Q: The target is a DUF1540 domain-containing protein from Clostridium, with the sequence: MTTLRCTVSDCAHNKQSHCCNQTIGVGGGVNASAADETMCKDFIANAGSLTSSNEVPNPNLLITCNASSCVHNANRSCTANSVDISSNVTACTSCDTECSTFAEK

The starting minibinder is: SRRLRRAARTVIAQARAARREKRSPEEKEFLDLLAEAAQFLMDNPNDAAETLSRRRELGYMADEIGKDDLHVILKRFKRAIREHFQ

Co-folded model of the target and the binder:
């Protein structure tokens, strides 16, 4: 379990800077070399969020990760104690998000 | 600029290399449009609005396809855009 803070407030799963999902996947493939080459694969744009409004923020998630170049990656799982997911812009797609905790080996 | 052209040509080369692999029609269309968008940026380096519009459309396509290697090429195109328009 990893503590997740997510500042992507445009995501339908975001509540109070946490994610309501039980798990997320971080993408970036084996050759990602910087945080801006990663993304949250579970981003859903909050276009008037019609998913469950009774979802509870979950501060501790299972995080899978394909960015094997990250020091925190072990067998496609994240071993960091905490992870930050962020965006520099209004996020419309997964491509607008990134794992700011990414650190190249 | 030389930096812009080098970055855009790298994106085009990566998109074309990925296109030569076994790909679905949707993946081929994405890679063609990505190469076209990078070429557009080189040919029209001051047209931020159209460049960003093409980038946004590619983002929706990449999410629908859901393949990490295609997302990474798009991320490199986004970096080229960001560095050029800083």
């Amino acid at each position: 379990m990893t503590t997740l803070r997510c500042t992507v407030s445009d995501c339908a799963h975001n509540k109070q800077s946490h994610c309501c999902n039980q798990t997320i996947g971080v993408g970036g493939g084996v050759n990602a070399s910087a945080a801006d080459e990663t993304m949250c694969k579970d981003f859903i744009a909050n276009a008037g969020s019609l998913t469950s409004s009774n979802e509870v923020p979950n501060p501790n998630l299972l995080i899978t990760c394909n960015a094997s170049s990250c020091v925190h990656n072990a067998n496609r799982s994240c071993t960091a104690n905490s992870v930050d997911i962020s965006s520099n812009v209004t996020a419309c797609t997964s491509c607008d998000t990134e794992c700011s905790t990414f650190a190249e080996k | 600029s030389r930096r812009l052209r080098r970055a855009a040509r790298t994106v085009i080369a990566q998109a074309r290399a990925a296109r030569r692999e076994k790909r679905s029609p949707e993946e081929k269309e994405f890679l063609d449009l990505l190469a076209e968008a990078a070429q557009f940026l080189m040919d029209n380096p001051n047209d931020a609005a159209e460049t960003l519009s093409r980038r946004r459309e590619l983002g929706y396509m990449a999410d629908e396809i859901g393949k990490d290697d295609l997302h990474v090429i798009l991320k490199r195109f986004k970096r080229a855009i960001r560095e050029h328009f800083q």

A: Everything said here about structures and binding comes from computational prediction, not measurement.

Q: Are the binder edits Asp63 to Asn and Lys78 to Val expected to increase affinity?

A: No change is expected, so the starting design remains the reference. Asp63, on helix 3, lies against target Thr93 and Ser94 and hydrogen-bonds to the latter's backbone. Lys78, on helix 4, contacts target Cys95 and forms a salt bridge with Asp96. Both replacements only graze the target, but new contacts from binder Asp68 and Val72 may compensate.

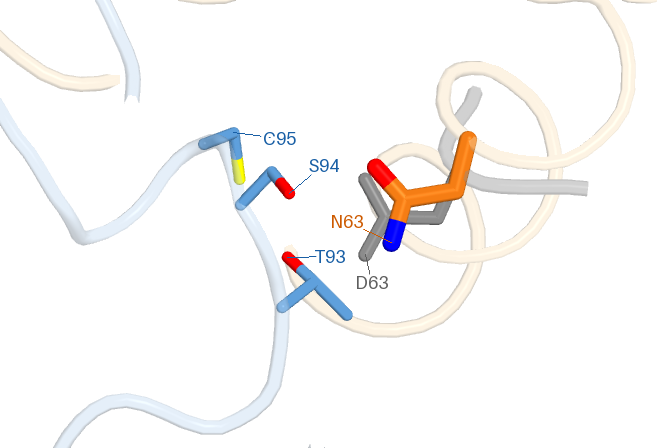
Asp63 to Asn, with the old side chain gray, the new one orange, and target Thr93, Ser94 and Cys95 blue. Each close-up shows one of several predicted models, with close polar atoms joined by dashes; only those that persist from model to model count as bonds in the text.

Q: Where does the variant with Lys75 to Asn and Arg76 to Ile stand?

A: Far behind the reference, with no reliable binding mode predicted. Lys75, on helix 4, hydrogen-bonds to the backbone of target Thr38, Cys95 and Thr97, while binder Arg76 pairs with target Glu37. Removing both positive charges beside an acidic surface is probably costly, though their effects cannot be separated.

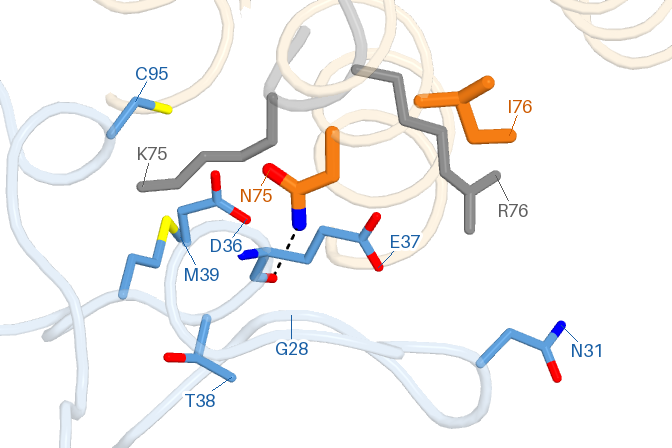
Lys75 to Asn and Arg76 to Ile, near target Asp36, Glu37, Thr38 and Cys95.

Q: Do Asp68 to Ser and Lys75 to Arg weaken or strengthen the binder's grip?

A: They greatly weaken the predicted grip and leave the binder's placement uncertain. Serine cannot reproduce the salt bridge from Asp68, on helix 4, to target Lys41. Arginine keeps the charge at 75, but its broader tip may not fit where lysine meets the target backbone. Either edit could be responsible.

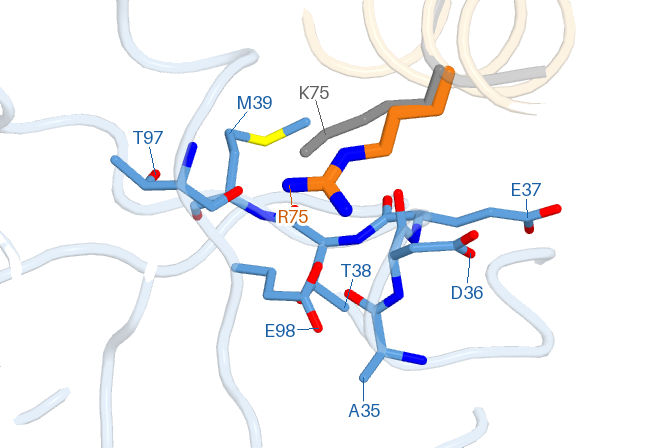
Lys75 to Arg, overlaid on the reference pose, near target Asp36, Glu37, Thr38 and Thr97.

Q: Is Lys78 to Ile expected to increase affinity?

A: Yes, an increase is expected, and this variant becomes the reference. Isoleucine gives up the salt bridge to target Asp96 and the hydrogen bond to the Cys95 backbone, but still rests against Cys95. This suggests that nonpolar packing serves the spot better than lysine's polar contacts.

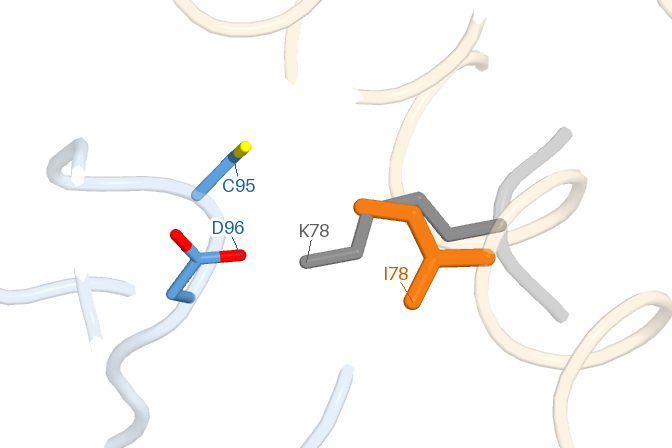
Lys78 to Ile, beside target Cys95 and Asp96.

Q: Where do Asp68 to Gln and His71 to Met put the binder?

A: Ahead in predicted binding, so both carry forward. Gln68 keeps a hydrogen bond to the backbone of target Gly28, loses the one to Gly29, and replaces polar links to Lys41 and Asn66 with packing. Met71, on helix 4, touches target Met39 and Cys95 as histidine does. It may suit those sulfur-containing neighbours better, but neither edit is tested alone.

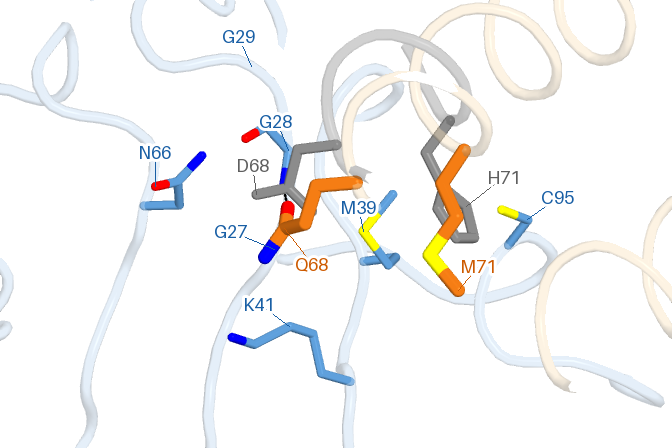
Asp68 to Gln and His71 to Met, with target Gly28, Met39, Lys41, Asn66 and Cys95.

Q: Do Arg56 to Pro and Leu74 to Met loosen or tighten the grip?

A: They loosen it sharply in the prediction, and no dependable complex emerges. In the reference, Arg56 only brushes target Cys92 and Thr93, and Leu74, on helix 4, leans on target Cys95. Proline lacks the backbone hydrogen a helix needs, so it may distort helix 3, though the methionine could also contribute.

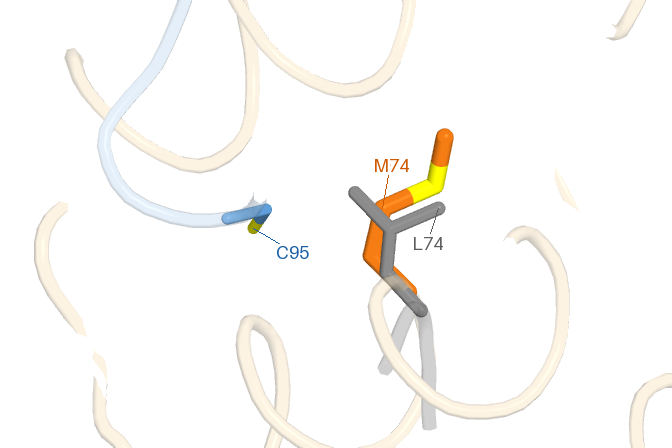
Leu74 to Met, beside target Cys95.

Q: Should Leu74 to Asn and Arg79 to Asn raise affinity?

A: No; a large decrease is expected. Asn74 still reaches target Cys95 but brings a polar amide to a nonpolar contact. Arg79, further along helix 4, forms salt bridges with target Asp36 and Glu37, whereas asparagine only touches Asp36 and bonds to its backbone. Lost charge pairing and poorer packing are both plausible causes.

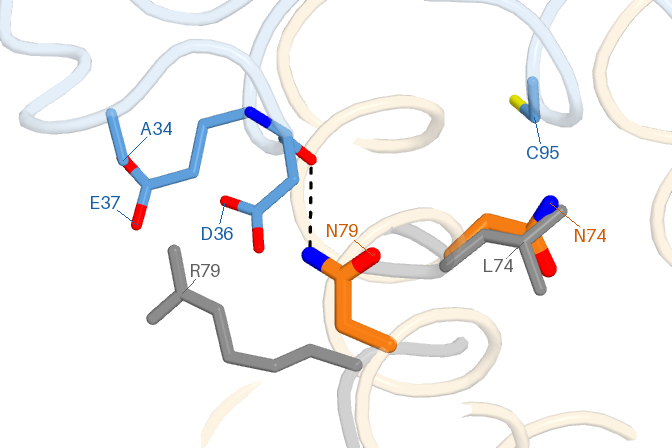
Arg79 to Asn and Leu74 to Asn, with target Asp36, Glu37 and Cys95.

Q: Where does Leu74 to Met stand on its own?

A: Behind the reference in predicted binding. Methionine still meets target Cys95, and the small shifts elsewhere do not clearly explain the drop; leucine's shape may simply fit better. The loss is milder than with Arg56 to Pro included, suggesting that the proline does harm of its own.

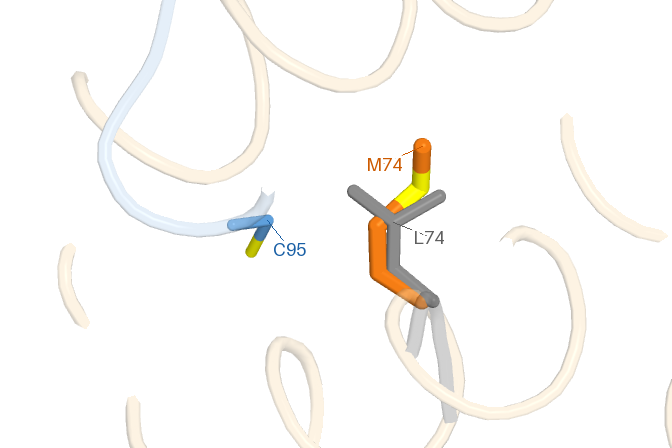
Leu74 to Met, next to target Cys95.

Q: Do Leu74 to Ile and Arg82 to Leu weaken or strengthen the hold?

A: They weaken the modelled hold. Ile74 stays against target Cys95, but binder Met71 loses its contact there. Position 82, on helix 4, exchanges a salt bridge with target Asp36 for packing against Val89. That may be a poor trade, although isoleucine's different branching could matter too.

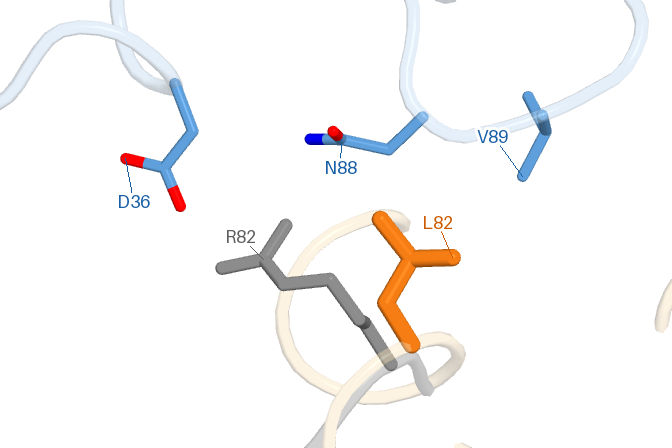
Arg82 to Leu, near target Asp36, Asn88 and Val89.

Q: Is higher affinity expected from Leu74 to Met with Arg82 to Met?

A: No; a large decrease is expected. Met82 settles against target Asn88 and Val89 without the Asp36 salt bridge, and binder Asp63 loses contacts with target Thr93 and Ser94. Since this fares worse than Leu74 to Met alone, arginine's charge at 82 appears more useful than the added packing.

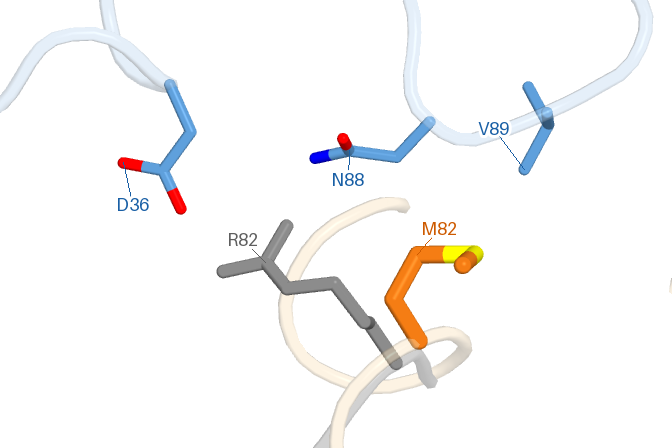
Arg82 to Met, near target Asp36, Asn88 and Val89.

Q: How does the variant with Arg55 to Ser and Asp63 to Lys compare with the reference?

A: It is predicted to fall far behind, with no trustworthy docked arrangement. Serine cannot make the salt bridge from Arg55, on helix 3, to target Asp96. Lysine reverses the charge at 63, and its side chain cannot accept hydrogen bonds from target Ser94 as aspartate can. Either loss might matter.

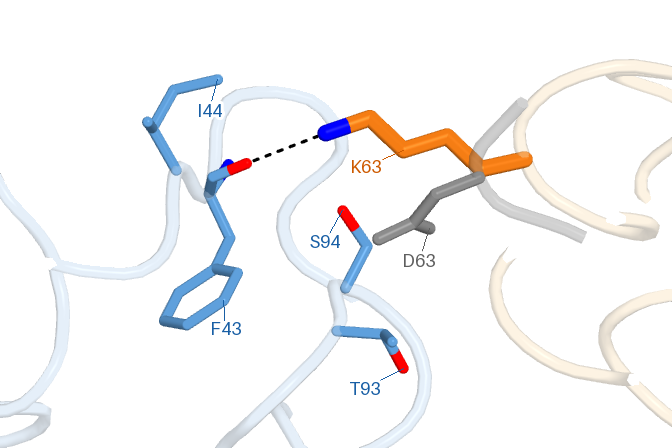
Asp63 to Lys, near target Phe43, Thr93 and Ser94.

Q: Does Arg55 to Ala weaken or strengthen the grip?

A: Neither; the predicted grip is essentially unchanged, and the reference keeps Arg55. Alanine makes no lasting target contact, so the salt bridge to target Asp96 looks dispensable. By inference, Asp63 to Lys is the likelier cause of the previous variant's drop.

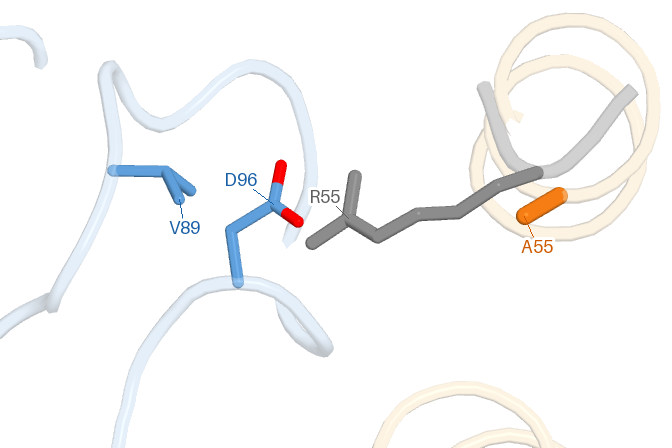
Arg55 to Ala, near target Val89 and Asp96.

Q: Are Asp63 to Glu, Gln68 to Asp and Ile78 to Leu expected to increase affinity?

A: Yes, an increase is expected, and all three enter the reference. Glu63 preserves the contacts with target Thr93 and Ser94, and Leu78 preserves the packing against target Cys95. The restored Asp68 regains its salt bridge to target Lys41 and hydrogen bonds to Asn66 and the Gly29 backbone. Binder Arg76 also gains a bond to the backbone of target Asn31. The richer polar network may help, but no single edit can take the credit.

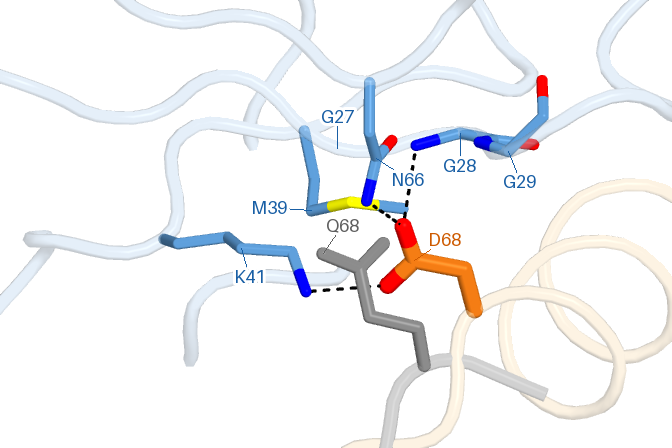
Gln68 to Asp, with target Gly27, Gly28, Gly29, Lys41 and Asn66.

Q: Where does the variant with Arg76 to Phe and Arg79 to His stand?

A: Far behind the reference in computed binding. Phe76 still lies against target Glu37 but loses that salt bridge and the bond to Asn31. His79 offers a hydrogen bond to target Asp36 in place of salt bridges to Asp36 and Glu37. This acidic patch seems to favor long, positively charged partners.

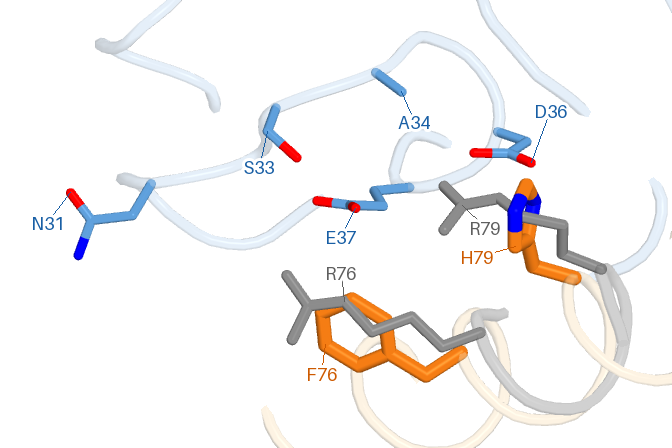
Arg79 to His and Arg76 to Phe, near target Asn31, Asp36 and Glu37.

Q: Do Tyr60 to Met, Asp68 to Thr and Lys75 to Gln loosen or tighten the hold?

A: They loosen the predicted hold greatly, leaving no well-defined complex. Tyr60, on helix 3, normally rests on target Thr93. The other edits remove the charge facing target Lys41 and the amine that bonds to the target backbone. Every variant replacing Lys75 loses a clear binding mode, which points to that lysine, though it is never edited alone.

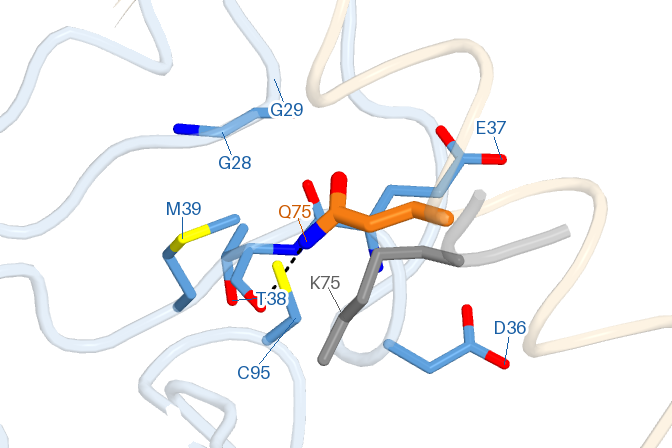
Lys75 to Gln, near target Asp36, Glu37, Thr38 and Cys95.

Q: Should Arg79 to Lys and Arg82 to His increase affinity?

A: No; a decrease is expected. Lys79 pairs with target Asp36 but no longer with Glu37, while His82 loses target Asp36 and only skims Val89. Arginine's reach and broad charged tip probably engage these acids better, although the two edits are not separated.

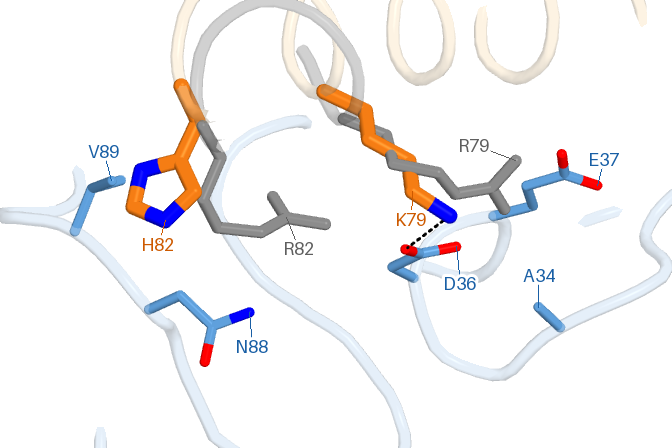
Arg79 to Lys and Arg82 to His, near target Asp36, Glu37 and Val89.

Q: Where do Arg55 to Gln and Leu78 to Met leave the binder?

A: Level with the reference in predicted binding, so neither is kept. Gln55 hardly reaches target Asp96, but binder Arg56 takes over the salt bridge. Met78 sits against target Cys95 as leucine does, consistent with this position accepting several nonpolar shapes.

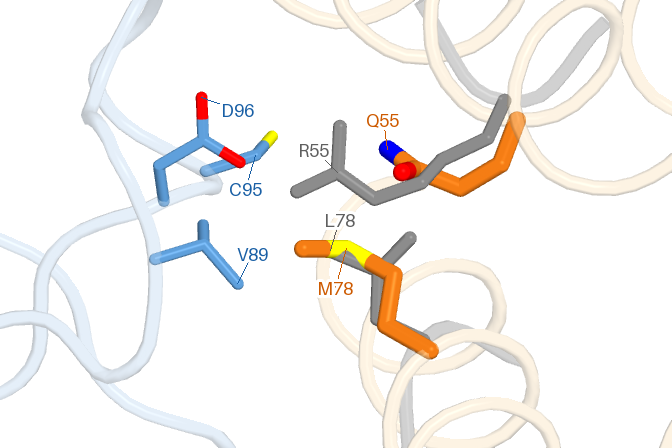
Leu78 to Met and Arg55 to Gln, with target Val89, Cys95 and Asp96.

Q: Which design is best overall?

A: The predictions favor the current reference: SRRLRRAARTVIAQARAARREKRSPEEKEFLDLLAEAAQFLMDNPNDAAETLSRRRELGYMAEEIGKDDLMVILKRFLRAIREHFQ

It differs from the start by Asp63 to Glu, His71 to Met and Lys78 to Leu, with position 68 back at aspartate. Its predicted binding is far better than the starting design's, and its interface is modelled with confidence.

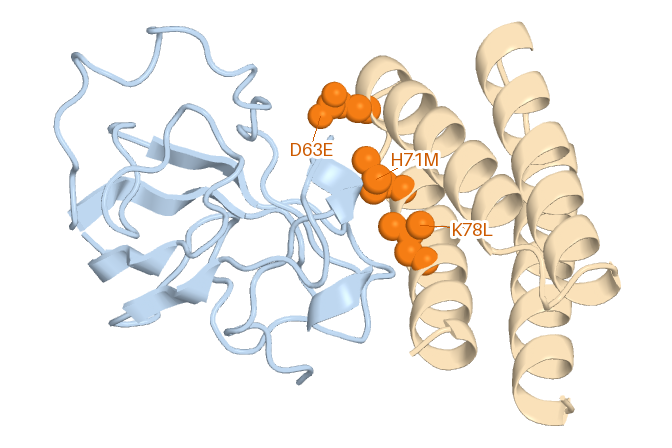
The whole final complex, with the target pale blue, the binder pale orange, and the changed side chains Glu63, Met71 and Leu78 as orange spheres.

Q: What does this target want from a binder?

A: The predictions favor an interface carried mainly by helix 4. Binder Lys75 bonds to the target backbone, while Arg76, Arg79 and Arg82 supply long, positive side chains for target Asp36 and Glu37. Nonpolar Met71, Leu74 and Leu78 gather around target Cys95, with leucine preferred at 74 and more latitude at 78.

They also favor hydrogen-bond acceptors at binder positions 63 and 68: an acid facing target Ser94, and aspartate, or possibly glutamine, facing the target's glycine-rich loop, Lys41 and Asn66. Salt bridges to target Asp96 appear optional.

They argue against replacing Lys75, trading the helix 4 arginines for neutral residues, placing a positive charge at 63 or putting proline in helix 3, though these cautions rest on variants with combined edits.